The target was a Rieske (2Fe-2S) protein from an Actinomycetes bacterium, possibly one domain of a larger chain. The site was a patch of strands and loops, where exposed hydrophobic side chains lay beside charged ones.

Target sequence: MSSSSERWLSVGLDELRDGRAVVGDGGLQIAVFVIDDEVYAVDNRCPHEGNPLVEGEILGGTLVCAFHGWRFDLETGACLFGEEPVGRYPTELRGDRIRIRVA

Starting design, a helical minibinder of 66 residues: SLSLKERYERILREAKDSPDFQNLMFELLLEAAEEGDEEVFELIAEEIGADPEKVREFYKRQAAKR

Here is the predicted structure of the unmutated complex.
């Protein structure tokens, strides 16, 4: 499991709306997505202009920012236009809670 | 049925100012990768500003899941 030196946030599956949630801790803002029983967690601030990625469209394994259409590979965080990637966080599903490692 | 290149040209002619333009082109880009149509792939990638290498890496990973 996680070591005592790691820091995790959590959110219950019942707290998701349309398979999504934003969780925060201090200055962190993390968009959480559940798609086909897979969990993804990324910085909620799009690296382009900081717009909320939780509002984005999921298309074929990509996350598309709703504001300017920057397109990110959900599994790697890479921007498919060659621009700055979005930060990703490891996740675990434990029972009915999602855990997100932030440190 | 239209070829991938004819579909590309139709999207340019009819949907360039549409809010759906980027998604239509990205979907066609993935179809070009699937069919191995390098000419149409490079045309679309240049049109929408996509990095061809990163899109190919993405496509290969998605295809391996099928």
């Amino acid at each position: 499991m996680s070591s005592s030196s790691e820091r995790w946030l959590s959110v219950g599956l019942d707290e998701l709306r349309d398979g999504r949630a934003v969780v925060g801790d201090g200055g962190l803002q993390i968009a959480v997505f559940v798609i086909d029983d897979e969990v993804y967690a990324v910085d909620n601030r799009c690296p382009h202009e900081g717009n909320p990625l939780v509002e984005g469209e999921i298309l074929g394994g990509t996350l598309v920012c709703a504001f300017h259409g920057w397109r990110f590979d959900l599994e790697t965080g890479a921007c498919l236009f060659g621009e700055e990637p979005v930060g990703r966080y490891p996740t675990e599903l434990r029972g009915d809670r999602i855990r997100i490692r932030v440190a | 049925s239209l070829s991938l290149k004819e579909r590309y040209e139709r999207i340019l002619r009819e949907a360039k100012d549409s809010p759906d333009f980027q998604n239509l082109m990205f979907e066609l880009l993935l179809e070009a990768a699937e069919e191995g149509d390098e000419e149409v792939f490079e045309l679309i990638a240049e049109e929408i500003g996509a990095d061809p290498e990163k899109v190919r890496e993405f496509y290969k990973r998605q295809a391996a899941k099928r």

All structures and binding changes described here were predicted by computation, and none was observed in an experiment.

At the start, the binder's Phe26 (helix 2) and Phe58 (helix 4) flanked target Leu80. Binder Asn23 hydrogen-bonded to target Glu57 and Arg71, while binder Arg61 and Lys65 formed salt bridges with target Asp73 and Glu75, respectively. Each trial altered the current lead, the best design so far, and was compared with it.

## Trial 1: F26H/V55I/K65Q

F26H/V55I/K65Q ranked far lower, and the complex could not be modelled reliably. Phe26 had rested against target Thr62, Arg71 and Leu80, while in helix 4, Val55 had grazed target Leu80 and Lys65 had paired with target Glu75. A more polar ring and a lost charge were both plausible costs, but their effects could not be separated.

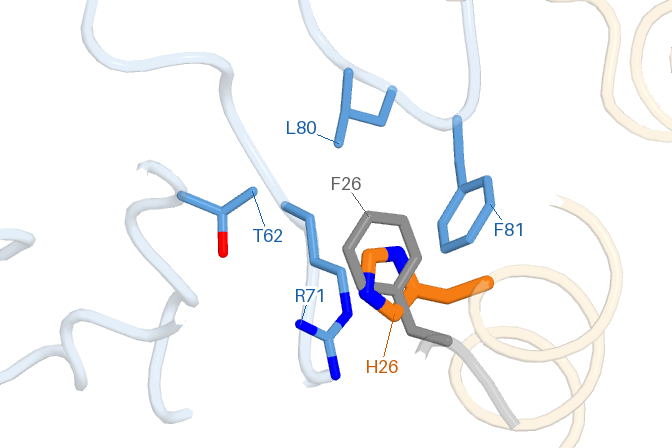
F26H beside target Thr62, Arg71, Leu80 and Phe81, with the old side chain gray, the new one orange and target residues blue. The close-ups each come from a single predicted structure, whose polar contacts are dashed; the text counts only contacts that most of the models share.

## Trial 2: K54H

K54H left the modelled interaction about as strong as before. In helix 4, histidine kept the lysine's contacts with target Leu80 and Gly82 and added a hydrogen bond to the target's Cys79 backbone. That bond brought no evident gain, so the starting design stayed in the lead.

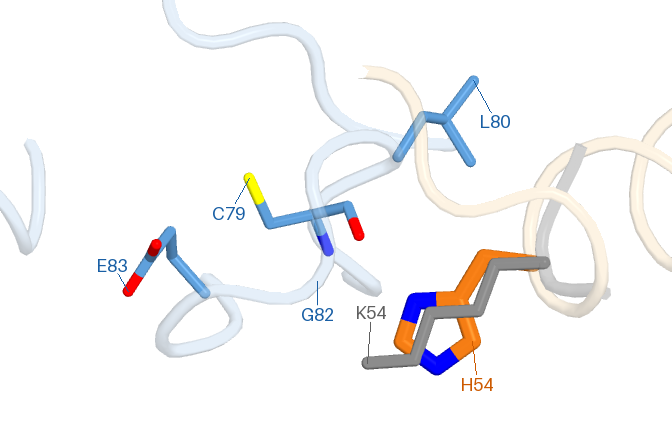
K54H with target Cys79, Leu80, Gly82 and Glu83.

## Trial 3: D51N

D51N was predicted to boost binding and became the current lead. This loop residue kept its backbone-to-backbone hydrogen bond with target Leu80 and now also lay against target Phe81. Binder Ile48 gained contact with Phe81 too, while binder Lys54 lost touch with target Gly82. A neutral amide probably suited the aromatic ring, and the nearby target Glu83, better than a negative charge did.

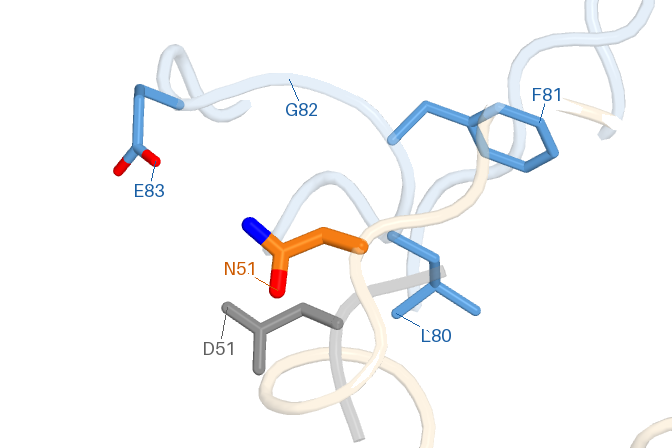
D51N with target Leu80, Phe81, Gly82 and Glu83.

## Trial 4: I48M/F58Y/R61F

I48M/F58Y/R61F underperformed badly in silico, yielding no dependable binding arrangement. Ile48, in helix 3, had touched target Phe81. Phe58 had covered target Gly61, Thr62, Asp73 and Leu80, and Arg61 had paired with target Asp73 while touching Thr76. Removing that salt bridge and adding a hydroxyl to a closely surrounded ring could each have hurt.

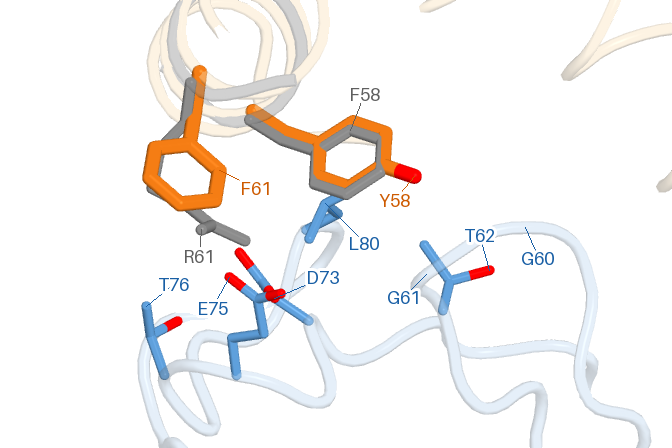
F58Y/R61F with target Gly60, Gly61, Thr62, Asp73, Glu75 and Leu80.

## Trial 5: F58H

With F58H, the modelled interaction got weaker. Histidine still touched target Gly61, Thr62 and Leu80, and it formed hydrogen bonds to the target's Gly60 backbone and Asp73. Elsewhere, binder Asn51 lost contact with target Phe81. The new bonds apparently did not make up for losing a larger, nonpolar ring. Polar groups must shed water to enter an interface, so extra hydrogen bonds need not be a net gain.

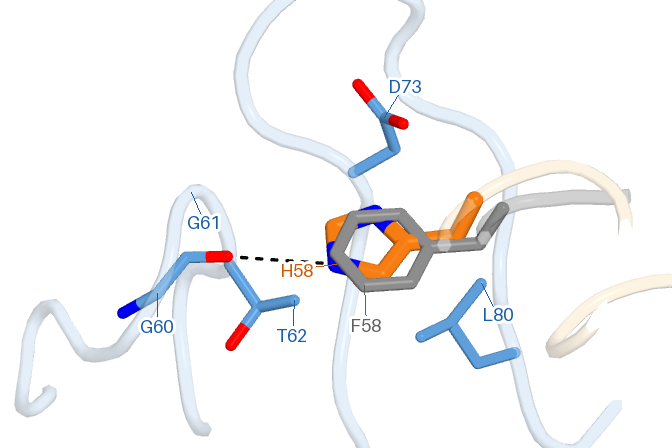
F58H with target Gly60, Gly61, Thr62, Asp73 and Leu80.

## Trial 6: I48M

I48M ranked level with the current lead and was not kept. Methionine leaned on target Phe81 as isoleucine had, suggesting that either aliphatic side chain could serve.

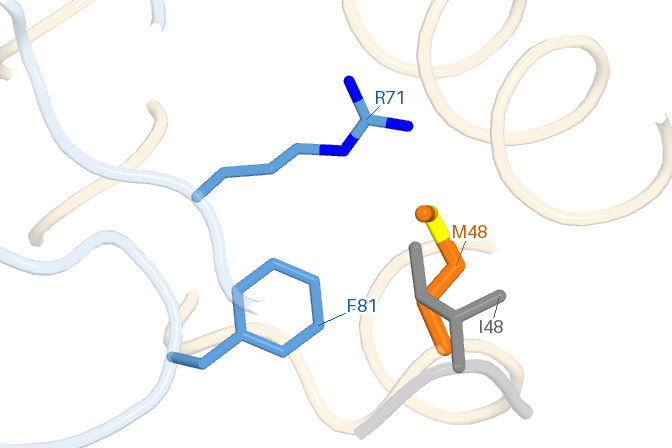
I48M with target Arg71 and Phe81.

## Trial 7: I48W

I48W was predicted to diminish binding. Tryptophan kept the contact with target Phe81 and also reached target Arg71, while binder Asn51 gained a hydrogen bond to target Glu83. These added contacts did not explain the decline, though the rigid, bulky ring may have fitted less well than isoleucine or methionine.

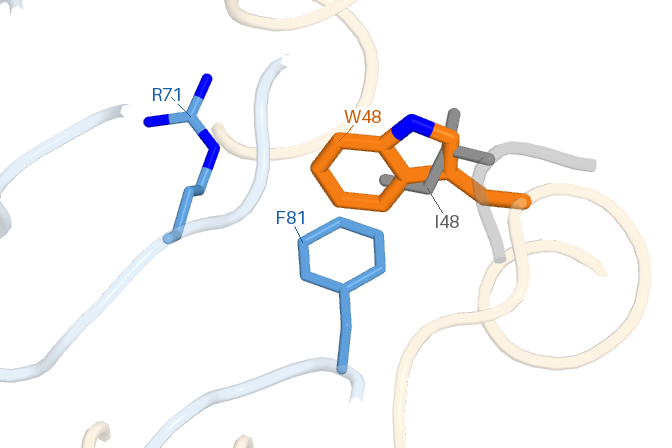
I48W with target Arg71 and Phe81.

## Trial 8: K5R/N51D/K54N

K5R/N51D/K54N ranked lower. Position 5, in helix 1, had no lasting target contact with either side chain. Asp51 kept the backbone bond to target Leu80 but lost contact with Phe81. Asn54 still touched Leu80 and gained a hydrogen bond to the target's Cys79 backbone, but gave up the salt bridge that Lys54 made with target Glu83 in the current lead. Binder Arg61 also lost touch with target Thr76. Undoing the favorable D51N was a likely contributor, although this trial did not isolate it.

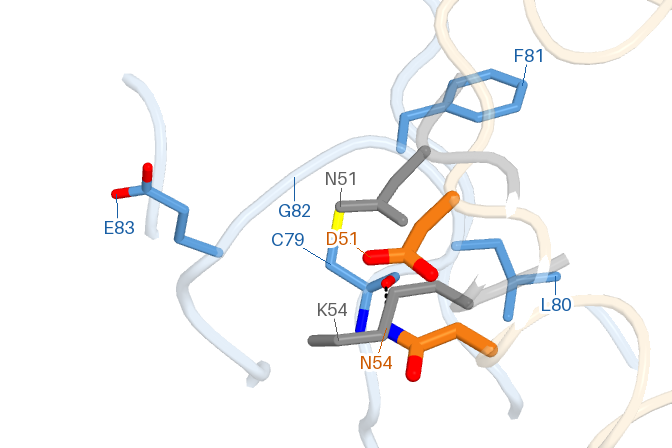
N51D/K54N with target Cys79, Leu80, Phe81, Gly82 and Glu83.

## Trial 9: F26D/F58Y/R61I

F26D/F58Y/R61I was predicted to diminish binding sharply, and no credible complex emerged. Both phenylalanines that had bordered target Leu80 were replaced, one by a small acid and one by a more polar ring. Isoleucine also could not reproduce the salt bridge from Arg61 to target Asp73. Any of these changes might have been responsible.

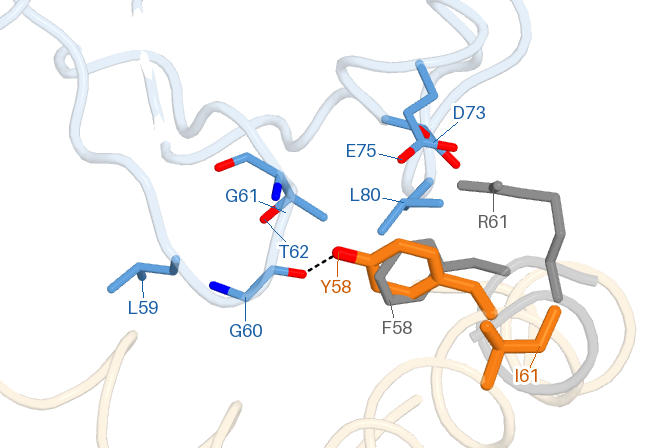
F58Y/R61I with target Gly60, Gly61, Thr62, Asp73, Glu75 and Leu80.

## Trial 10: A50I

A50I performed about the same in silico and was set aside. The larger loop residue touched target Leu80 as well as Phe81. Binder Glu27 gained contact with target Leu59, and binder Lys54 with target Gly82, but binder Ile48 lost its contact with Phe81. The gains and the loss may have offset each other.

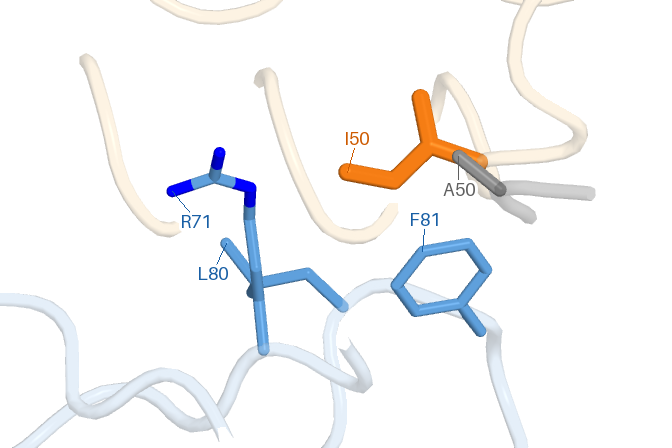
A50I with target Arg71, Leu80 and Phe81.

## Trial 11: Q62E

The modelled interaction weakened with Q62E. Gln62, in helix 4, had hydrogen-bonded to the target's Gly60 backbone. Glutamate, which cannot donate a hydrogen bond when charged, lost that link and sat near target Asp73 and Glu75. Repulsion from these acids probably added to the cost.

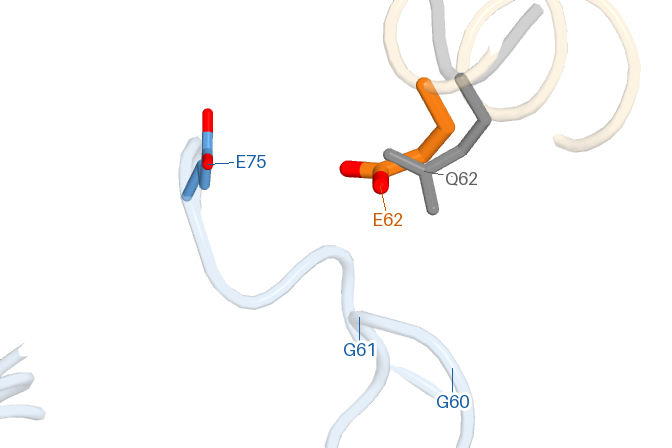
Q62E with target Gly60, Gly61 and Glu75.

## Trial 12: N23Q/F26V/G49K

N23Q/F26V/G49K ranked far lower, with the binder's placement left uncertain. Asn23 had hydrogen-bonded to target Glu57 and Arg71 and touched Leu59, Phe26 had lain against target Arg71 and Leu80, and the loop's Gly49 had just brushed target Phe81. A longer amide, a smaller hydrophobic group or a less flexible loop could each have disturbed the fit.

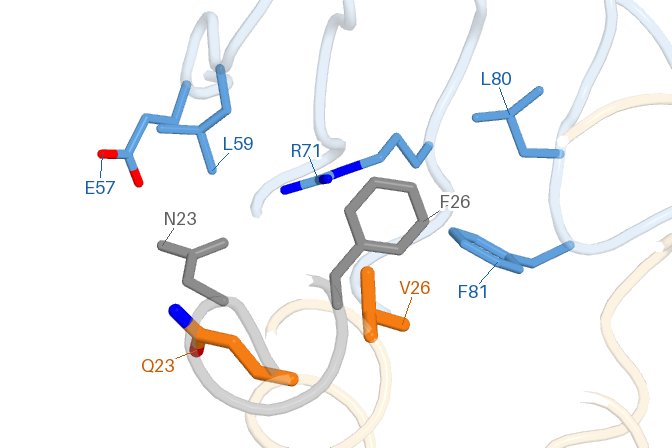
N23Q/F26V with target Glu57, Leu59, Arg71, Leu80 and Phe81.

## Trial 13: F26P/A50K/F58R

F26P/A50K/F58R greatly underperformed in silico and gave no trustworthy complex. Both rings around target Leu80 were gone, and a charged side chain replaced the alanine that had touched target Phe81. Proline also tends to break helices, so helix 2 itself may have suffered.

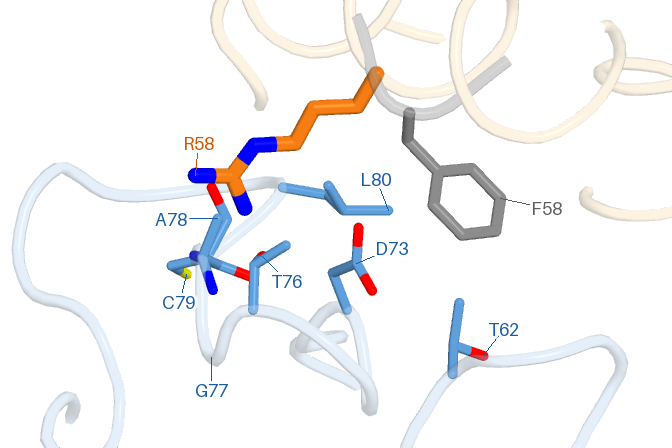
F58R, with the variant laid onto the earlier design's pose, near target Thr62, Asp73, Thr76 and Leu80.

## Trial 14: F26V/N51R/R61H

For F26V/N51R/R61H, the modelled interaction was much weaker, and the binding geometry was unresolved. Valine offered less surface to target Arg71 and Leu80, arginine added bulk and charge where Asn51 had met target Leu80 and Phe81, and histidine was a poor substitute for arginine opposite target Asp73. The blame could not be assigned to one replacement.

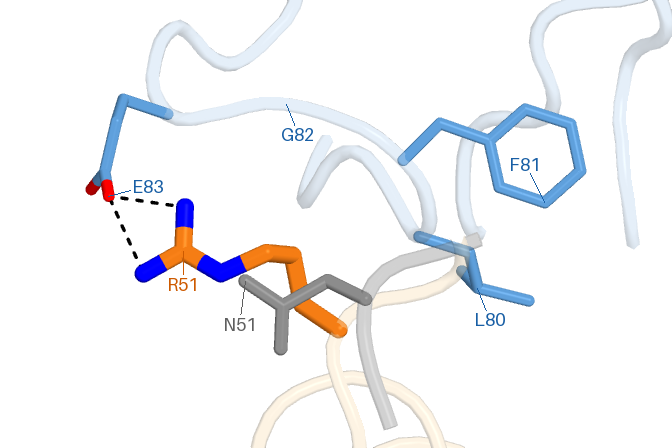
N51R with target Leu80, Phe81, Gly82 and Glu83.

## Trial 15: K54Y

K54Y ranked lower than the current lead. Tyrosine touched target Leu80 and Gly82 but lost the salt bridge to Glu83, without making the Cys79 backbone bond seen with histidine and asparagine. Binder Ile48 and Arg61 also lost contact with target Phe81 and Thr76, respectively. The large ring may have shifted the binder without supplying a compensating polar bond.

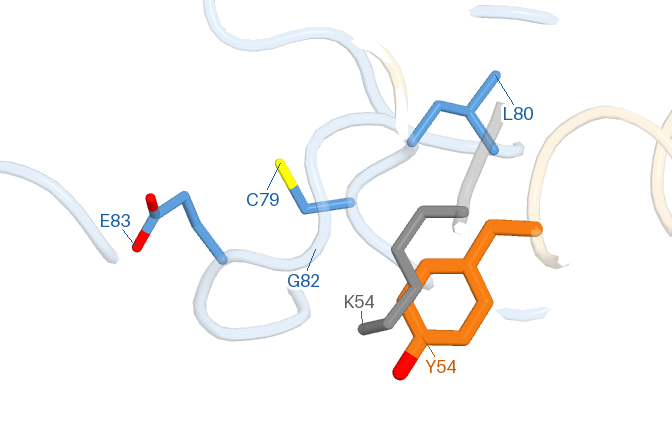
K54Y with target Cys79, Leu80, Gly82 and Glu83.

## Trial 16: E42N/I48M/K54N

E42N/I48M/K54N outperformed the current lead in silico and took its place. Position 42, in helix 3, made no persistent target contact before or after, and Met48 kept the contact with target Phe81. Asn54 traded the lysine's contacts with target Leu80 and Glu83 for contact with Ala78 and a hydrogen bond to the Cys79 backbone.

Binder Gln22 newly touched target Phe81 and hydrogen-bonded to target Arg71 and the Gly69 backbone, while binder Asn51 and Arg61 lost contact with target Phe81 and Thr76, respectively. I48M alone had been neutral and K54N had appeared in a lower-ranking combination, so the gain could be credited only to the set.

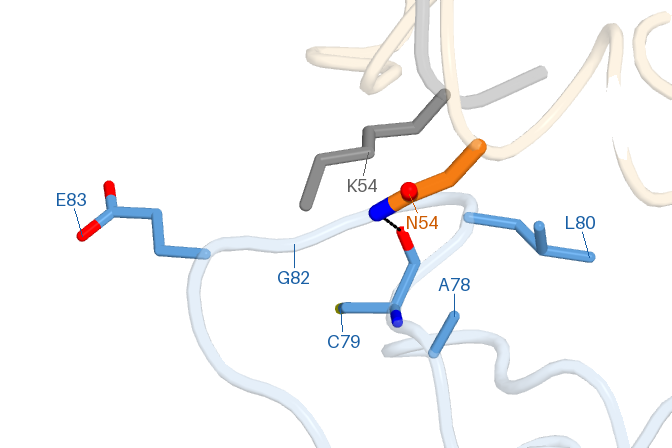
K54N with target Ala78, Cys79, Leu80, Gly82 and Glu83.

## The resulting design

The best design overall carried E42N/I48M/D51N/K54N. It ranked far higher than the start, and its interface was modelled with confidence.

Final sequence: SLSLKERYERILREAKDSPDFQNLMFELLLEAAEEGDEEVFNLIAEEMGANPENVREFYKRQAAKR

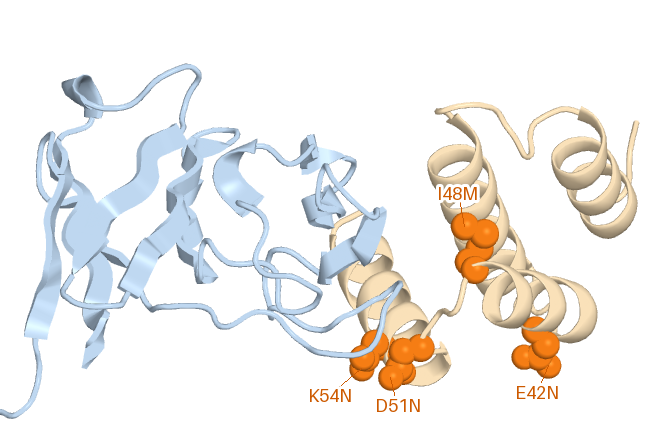
The whole final complex, with the target pale blue, the binder pale orange and the side chains that differ from the start as orange spheres.

The predictions favored nonpolar cover for target Leu80 and Phe81, supplied by binder Phe26, Leu29, Met48, Ala50, Val55 and Phe58. Phenylalanine beat histidine at position 58, and every variant lacking Phe26 ranked far lower, though always with other replacements present. Position 48 suited isoleucine or methionine better than tryptophan.

Around this core, the favored design used neutral amides: binder Gln22 and Asn23 for target Arg71, and Asn54 for the target's Cys79 backbone. Binder Gly49 and Asn51 made backbone bonds to target Gly82 and Leu80, respectively, and positive Arg61 and Lys65 faced the acidic patch of target Asp73 and Glu75. The predictions argued for keeping these features while avoiding acids at binder positions 51 and 62, tryptophan at 48 and tyrosine at 54.